Biochemist: A lone arginine, set between asparagines and a leucine, stands out in this site on the WYL domain-containing protein from Chryseosolibacter.

The target sequence is: MQDTVERSRSLISVLELKRLLVDLKDKRPDICLRYRLLGEMWGVNFMRVIHITEKGALMNDEQNNRLVNLTDLSSVMQFEIDAPFQGFQPHFHYHVKPMTDFKQF

The starting binder, a 76-residue minibinder, is: PLSPEEKEKLRKKGRQYLENIKNEIKQSKEEPELTKPAMEVAKENLEKAEAILGEEPEYREEIRERKEDIKEALSQ

Folding the sequences together gives this model.
Amino acid sequence: MQDTVERSRSLISVLELKRLLVDLKDKRPDICLRYRLLGEMWGVNFMRVIHITEKGALMNDEQNNRLVNLTDLSSVMQFEIDAPFQGFQPHFHYHVKPMTDFKQF
Amino acid sequence: PLSPEEKEKLRKKGRQYLENIKNEIKQSKEEPELTKPAMEVAKENLEKAEAILGEEPEYREEIRERKEDIKEALSQ
């Protein structure tokens, strides 16, 4: 029986999220996300990365063809992607670490 | 053939695409660096709106105004 730890990383830093979004925009802009923001009960679906800004990203709601400005990536609590990419598994719930202490490494 | 309910849903979708263009214009004014990507989406919304509403006289002026809005944003 396999005793290799099969757990995937499910906790992602804001920096890792930004790198994912940059890479998606550049390499696989067809892959969409679902994400939920701090303080919101429901997530948003079918979000494609259009443009990356200093703190956030411009997303397009592909179901409605409507831009959504994700102004600050640190507000993302969790996300999923809809296809495998760079070790991220589709439809896995990834949680984003709070930025509570910038000096922690 | 489309039922009256299906036709009205389609017209509502067309009007939503027109409203989306206003959203893209607003976002480009709030963050000018987003203008090019926002106007690309606005052009797509315009094409979709014209496909649905382009033959209806009451939408002709609004469609023309949205075309001019996109041109103006890109000329900035």
């Amino acid at each position: 029986m396999q005793d290799t730890v099969e757990r995937s990383r499910s906790l992602i830093s804001v920096l890792e999220l930004k790198r994912l979004l940059v890479d998606l925009k550049d390499k696989r802009p067809d892959i969409c996300l679902r994400y939920r923001l701090l303080g919101e009960m429901w997530g948003v679906n079918f979000m494609r990365v259009i443009h990356i800004t200093e703190k956030g990203a411009l997303m397009n709601d592909e179901q409605n063809n409507r831009l959504v400005n994700l102004t600050d990536l640190s507000s993302v609590m969790q996300f999923e992607i809809d296809a495998p990419f760079q070790g991220f598994q589709p439809h896995f719930h990834y949680h984003v670490k709070p930025m509570t202490d910038f000096k922690q490494f | 053939p489309l039922s009256p309910e299906e036709k009205e849903k389609l017209r509502k979708k067309g009007r939503q695409y027109l409203e989306n263009i206003k959203n893209e214009i607003k976002q480009s004014k709030e963050e000018p660096e987003l203008t090019k990507p926002a106007m690309e989406v606005a052009k797509e919304n315009l094409e979709k709106a014209e496909a649905i509403l382009g033959e209806e006289p009451e939408y002709r002026e609004e469609i023309r105004e949205r075309k001019e809005d996109i041109k103006e944003a890109l000329s900035q």

Structural biologist: Every structure and binding effect here is computed, not measured. That arginine is target R66, on a strand, and the binder meets it and its neighbours with its first two helices. Each variant is compared with the incumbent, the best design so far.

Biochemist: Is the effect of binder mutations N23Q/P37V/Y59W on affinity positive, negative or null?

Structural biologist: Strongly negative, as predicted. N23, in helix 1, rests on target R66 and hydrogen-bonds to the target L67 backbone, while P37, in helix 2, lies against target H51 and L58. Y59 makes no lasting contact. The variant has no reliable placement, so new contacts cannot be read.

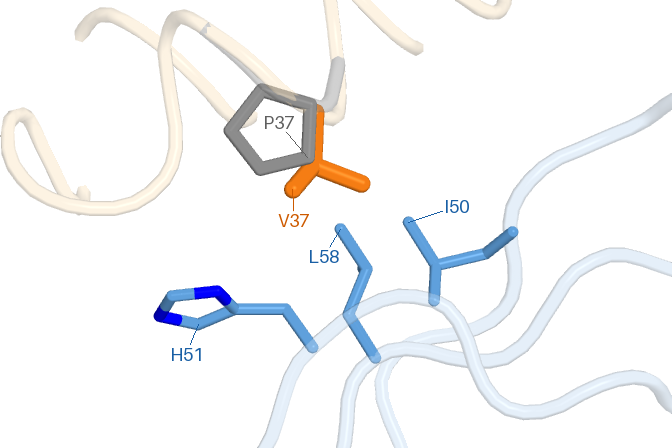
P37V overlaid on the earlier pose near target I50, H51 and L58, with the old side chain gray, the new one orange and target residues blue. Only one of the repeated predictions is pictured each time, with dashes for its possible hydrogen bonds; the text goes by what most predictions agree on, which may be fewer bonds.

Biochemist: Does binding rise after N20V/E33N/N45L?

Structural biologist: No, predicted binding falls sharply, with no dependable pose. N20 hydrogen-bonds to target R66 and the backbone of target N64 and N65; N45 bonds to target N65. Valine and leucine side chains cannot do that, which probably matters more than changing peripheral E33.

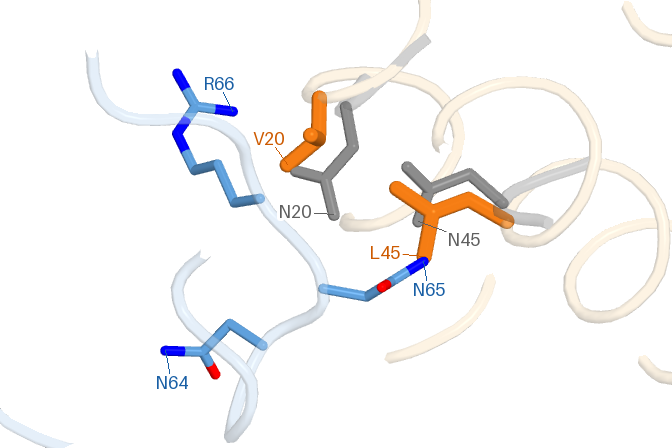
N20V/N45L overlaid on the earlier pose beside target N64, N65 and R66.

Biochemist: What does E24N/A38V do to complex formation?

Structural biologist: It is predicted to be disfavoured. E24 leans on target L67, which A38 only grazes. Both side chains change size, but the docking becomes too uncertain to explain the loss.

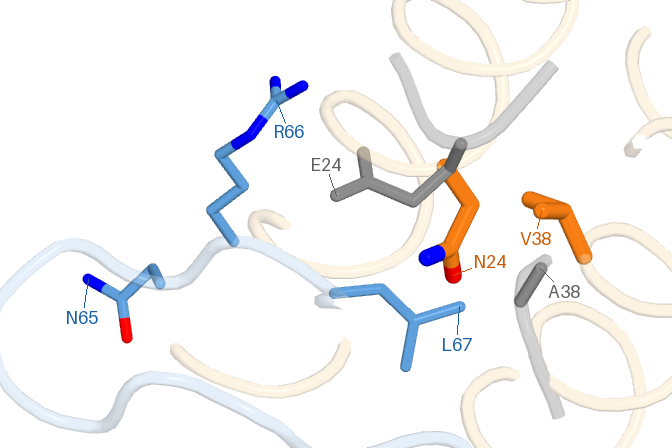
E24N/A38V near target N65, R66 and L67.

Biochemist: Is the interaction likely to be reinforced by E19I/E31D?

Structural biologist: No, it is predicted to be undermined, and the pose is unresolved. E19 skims target R66, and loop residue E31 hydrogen-bonds to target N69. The shorter aspartate may not reach.

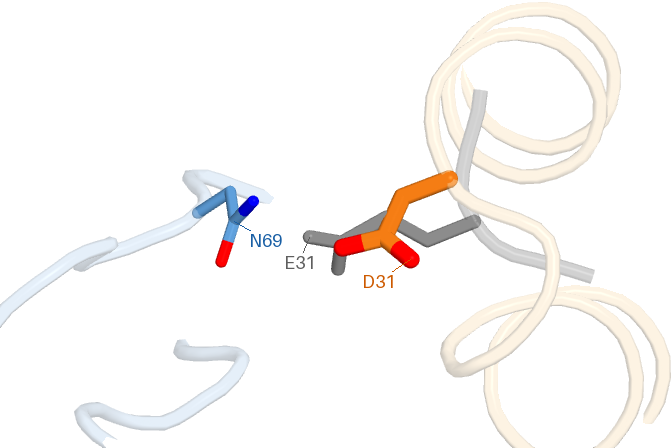
E31D beside target N69.

Biochemist: Which way does A38K/E50M/S75K move affinity?

Structural biologist: Downward, in the prediction, with no trustworthy pose. Binder E50 and S75 lack stable target contacts. Position 38 faces target L67, plausibly a poor neighbour for a charged lysine.

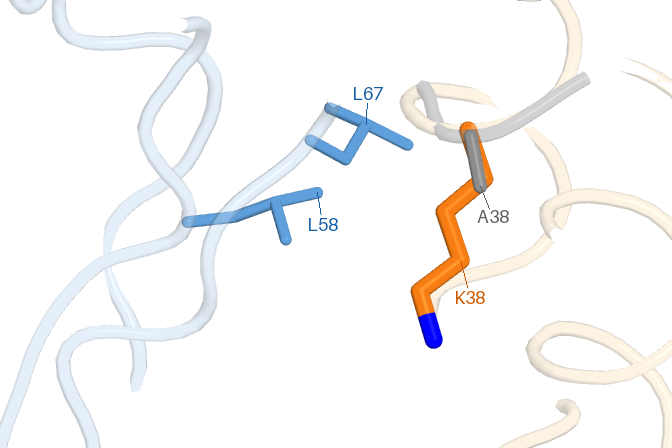
A38K near target L58 and L67.

Biochemist: Does binding go up with E24W/Q27N/E31Q?

Structural biologist: No, computed binding drops steeply. These positions supply packing on target L67, a hydrogen bond to its backbone and another to target N69, respectively. Tryptophan may crowd the strand, though no credible pose confirms it.

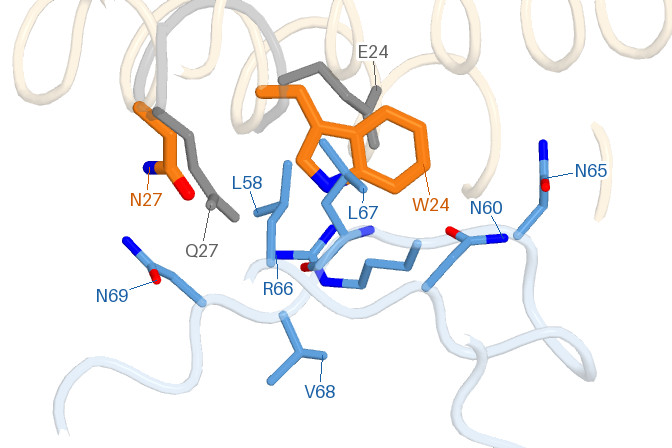
E24W/Q27N overlaid on the earlier pose near target R66, L67 and N69.

Biochemist: How does complex formation fare with N23D/E33D/P37L?

Structural biologist: It is predicted to be heavily disfavoured, with the placement uncertain. Aspartate lacks N23's amide hydrogen donor, and leucine adds bulk where proline meets target H51 and L58. Either could contribute.

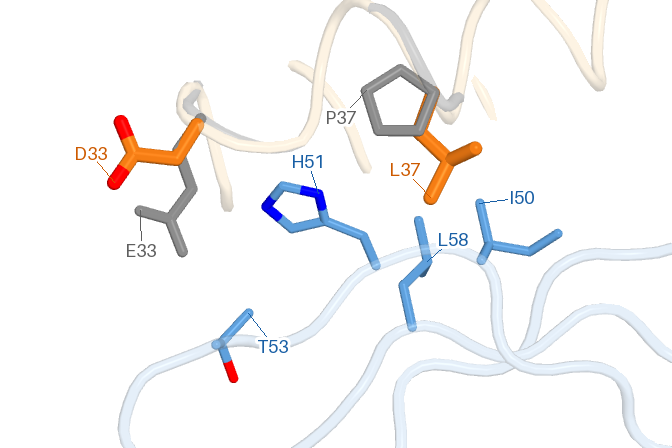
P37L/E33D overlaid on the earlier pose near target H51, T53 and L58.

Biochemist: Would N23E/E33D/A38P strengthen the interaction?

Structural biologist: No, the model has it greatly weakened and finds no firm pose. Another acid replaces N23 beside target R66, and a proline at 38 may distort helix 2.

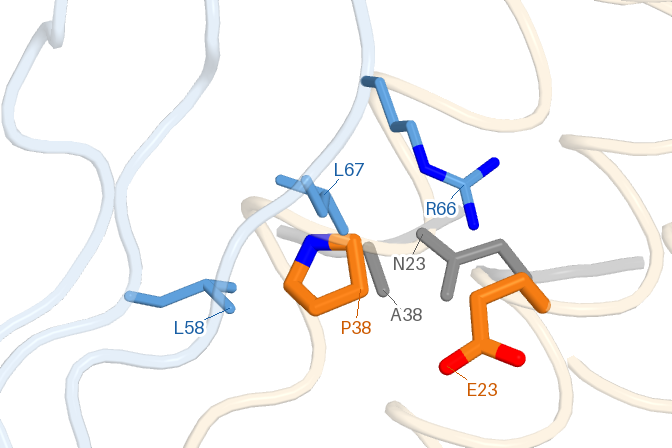
N23E/A38P overlaid on the earlier pose near target L58, R66 and L67.

Biochemist: What is the effect of N20D/N45S/K48N on affinity?

Structural biologist: The predicted effect is very negative, without a settled pose. K48 only brushes target N65, but N20 and N45 hydrogen-bond there. Aspartate and serine are polar too, so polarity alone seems insufficient.

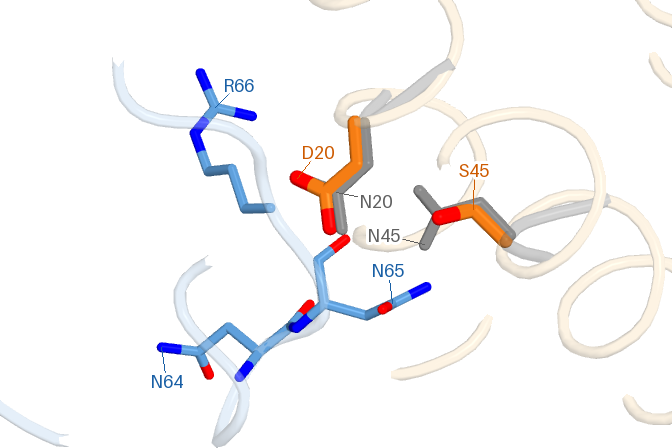
N20D/N45S overlaid on the earlier pose beside target N64, N65 and R66.

Biochemist: Does binding rise after Q16M/Q27L?

Structural biologist: Yes, predicted binding rises greatly, making this the incumbent. Q16 hardly reached target R66, whereas M16 nestles against target N64. L27 trades a hydrogen bond to the target L67 backbone for packing on target L67 and N69, while binder L34 leaves target L58. Added nonpolar contact along helix 1 plausibly helps, though neither mutation is isolated.

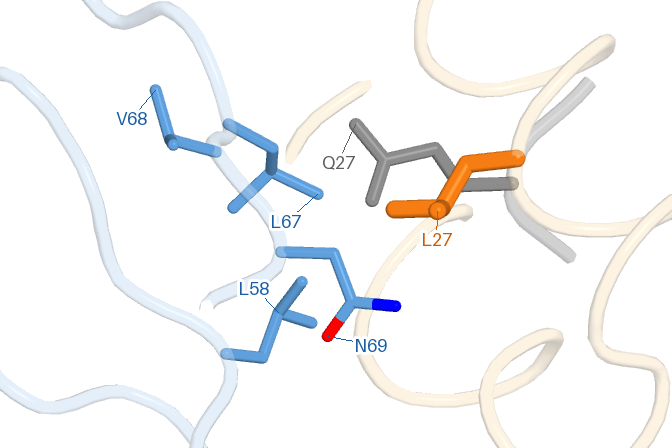
Q27L beside target L58, L67, V68 and N69.

Biochemist: What happens to complex formation with E24L/P37V?

Structural biologist: It is predicted to be strongly disfavoured, and the pose becomes doubtful. Leucine might seem to suit target L67, but valine again replaces the proline against target H51 and L58. Their effects cannot be separated.

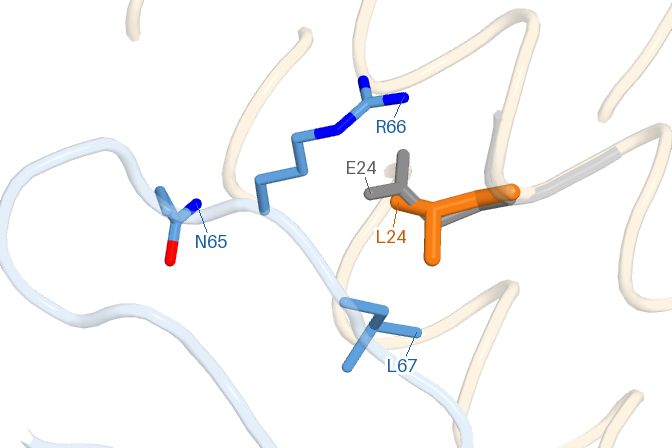
E24L overlaid on the earlier pose near target N65, R66 and L67.

Biochemist: Is the interaction reinforced by N20Q/A38I?

Structural biologist: No, it is predicted to be badly undermined. I38 gains packing on target L58 and L67, but Q20 engages only target N65, giving up target N64 and R66. N45 loses its hydrogen bonds and M16 its packing. New contacts from E31 and L34 apparently cannot compensate.

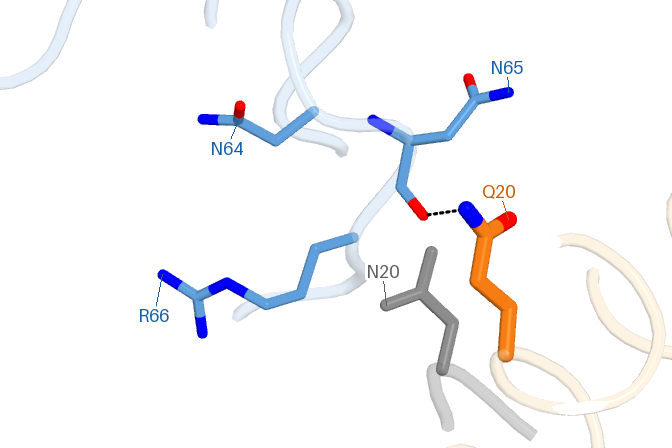
N20Q beside target N64, N65 and R66.

Biochemist: Is N20K/E44R/N45S positive, negative or null for affinity?

Structural biologist: Markedly negative, by prediction. K20 bonds to target N60 and lies on target N65, abandoning the backbone bonds. R44 and S45 make no steady contact, M16 shifts from target N64 to N65, and K48 lets go of target N65. Losing the asparagine network is the likely cause.

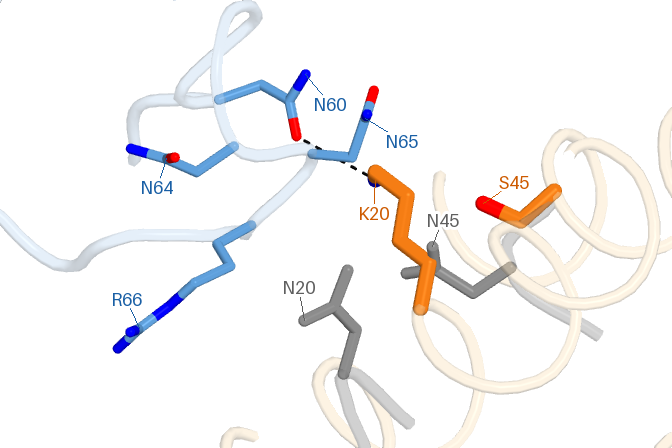
N20K/N45S near target N60, N64, N65 and R66.

Biochemist: Does binding increase with M16R/N23Q?

Structural biologist: No, modelled binding falls a long way. R16 scarcely meets target N64, and Q23 loses N23's hold on target R66 and L67. N45 also stops packing on target N65.

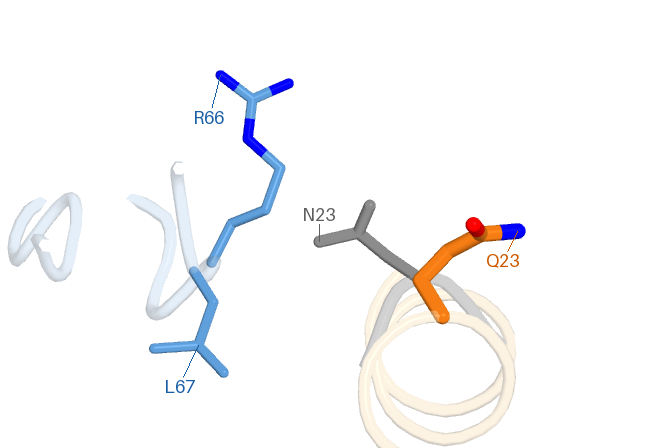
N23Q near target R66 and L67.

Biochemist: What is the outcome of E24N/A38V/E62D for complex formation?

Structural biologist: It is predicted to be favoured, and this becomes the incumbent. V38 packs on target L67 as N24 and L27 ease away from it, and N23 loses its backbone bond. Position 62, in helix 3, has no steady contact before or after. E24N/A38V hurt the starting design, so the M16/L27 background or E62D presumably makes the difference.

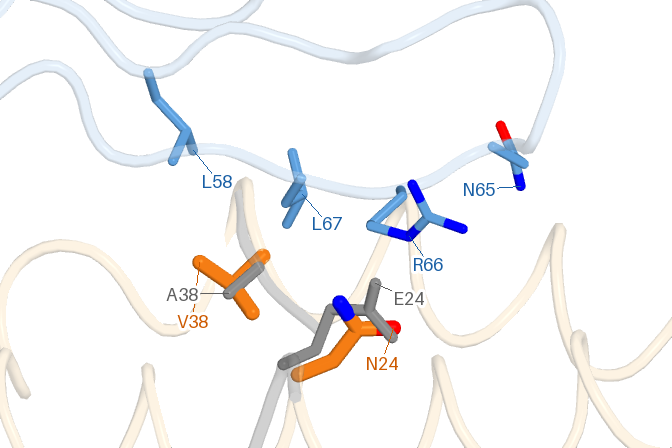
E24N/A38V near target L58, N65, R66 and L67.

Biochemist: Is L34Y/N45H likely to reinforce the interaction?

Structural biologist: No, it is predicted to be severely undermined, with no convincing pose. L34 sits loosely by target H51, T53 and N69, where tyrosine may not fit. Histidine may fail to reproduce N45's bonds to target N65.

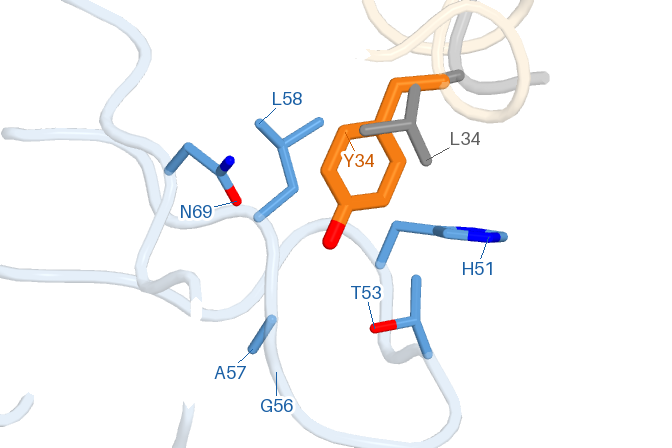
L34Y near target H51, T53, L58 and N69.

Biochemist: What effect does N24S/E31N/V41T have on affinity?

Structural biologist: A large negative one is predicted. Positions 24 and 31 stay marginal, and T41 still contacts target L67, though with a hydroxyl that may suit it less than valine's methyl. N23 gains packing on target R66, while P37 loses target L58 and K48 loses target N65. These shifts only partly explain the drop.

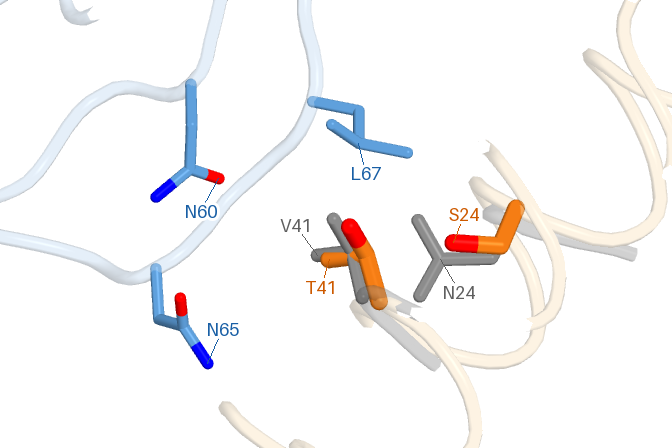
V41T/N24S near target N60, N65 and L67.

Biochemist: Which design is best overall?

Structural biologist: The one carrying Q16M/E24N/Q27L/A38V/E62D, predicted to bind far better than the start, with a confidently modelled interface.

Its sequence is: PLSPEEKEKLRKKGRMYLENIKNNIKLSKEEPELTKPVMEVAKENLEKAEAILGEEPEYREDIRERKEDIKEALSQ

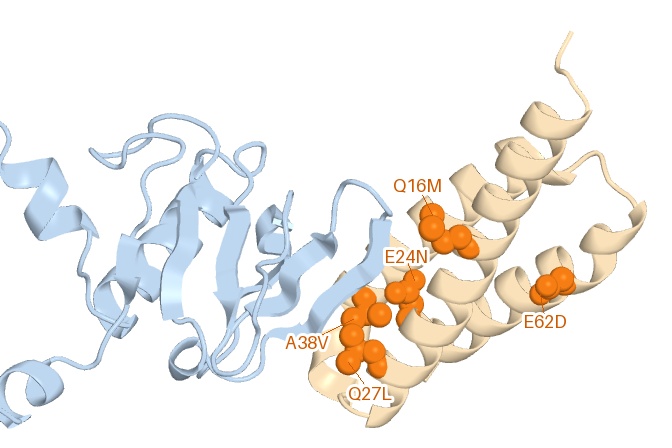
The whole final complex, with the target pale blue, the binder pale orange and side chains that differ from the start as orange spheres.

Biochemist: So what does this target want from a binder?

Structural biologist: The predictions favour asparagines at binder positions 20 and 45, hydrogen-bonding to the backbone around target N64 and N65, with N20 also resting on target R66. Around them they favour packing: M16 on target N64, K48 on target N65, compact P37 on target H51 and L58, and valines at 38 and 41 on target L67. L27 arrives with the largest gain but is not a main contact in the final design.

They argue against replacing N20, N23, P37 or N45, putting lysine or proline at 38, or making 41 polar. Those mutations always come with others, so each warning is an inference.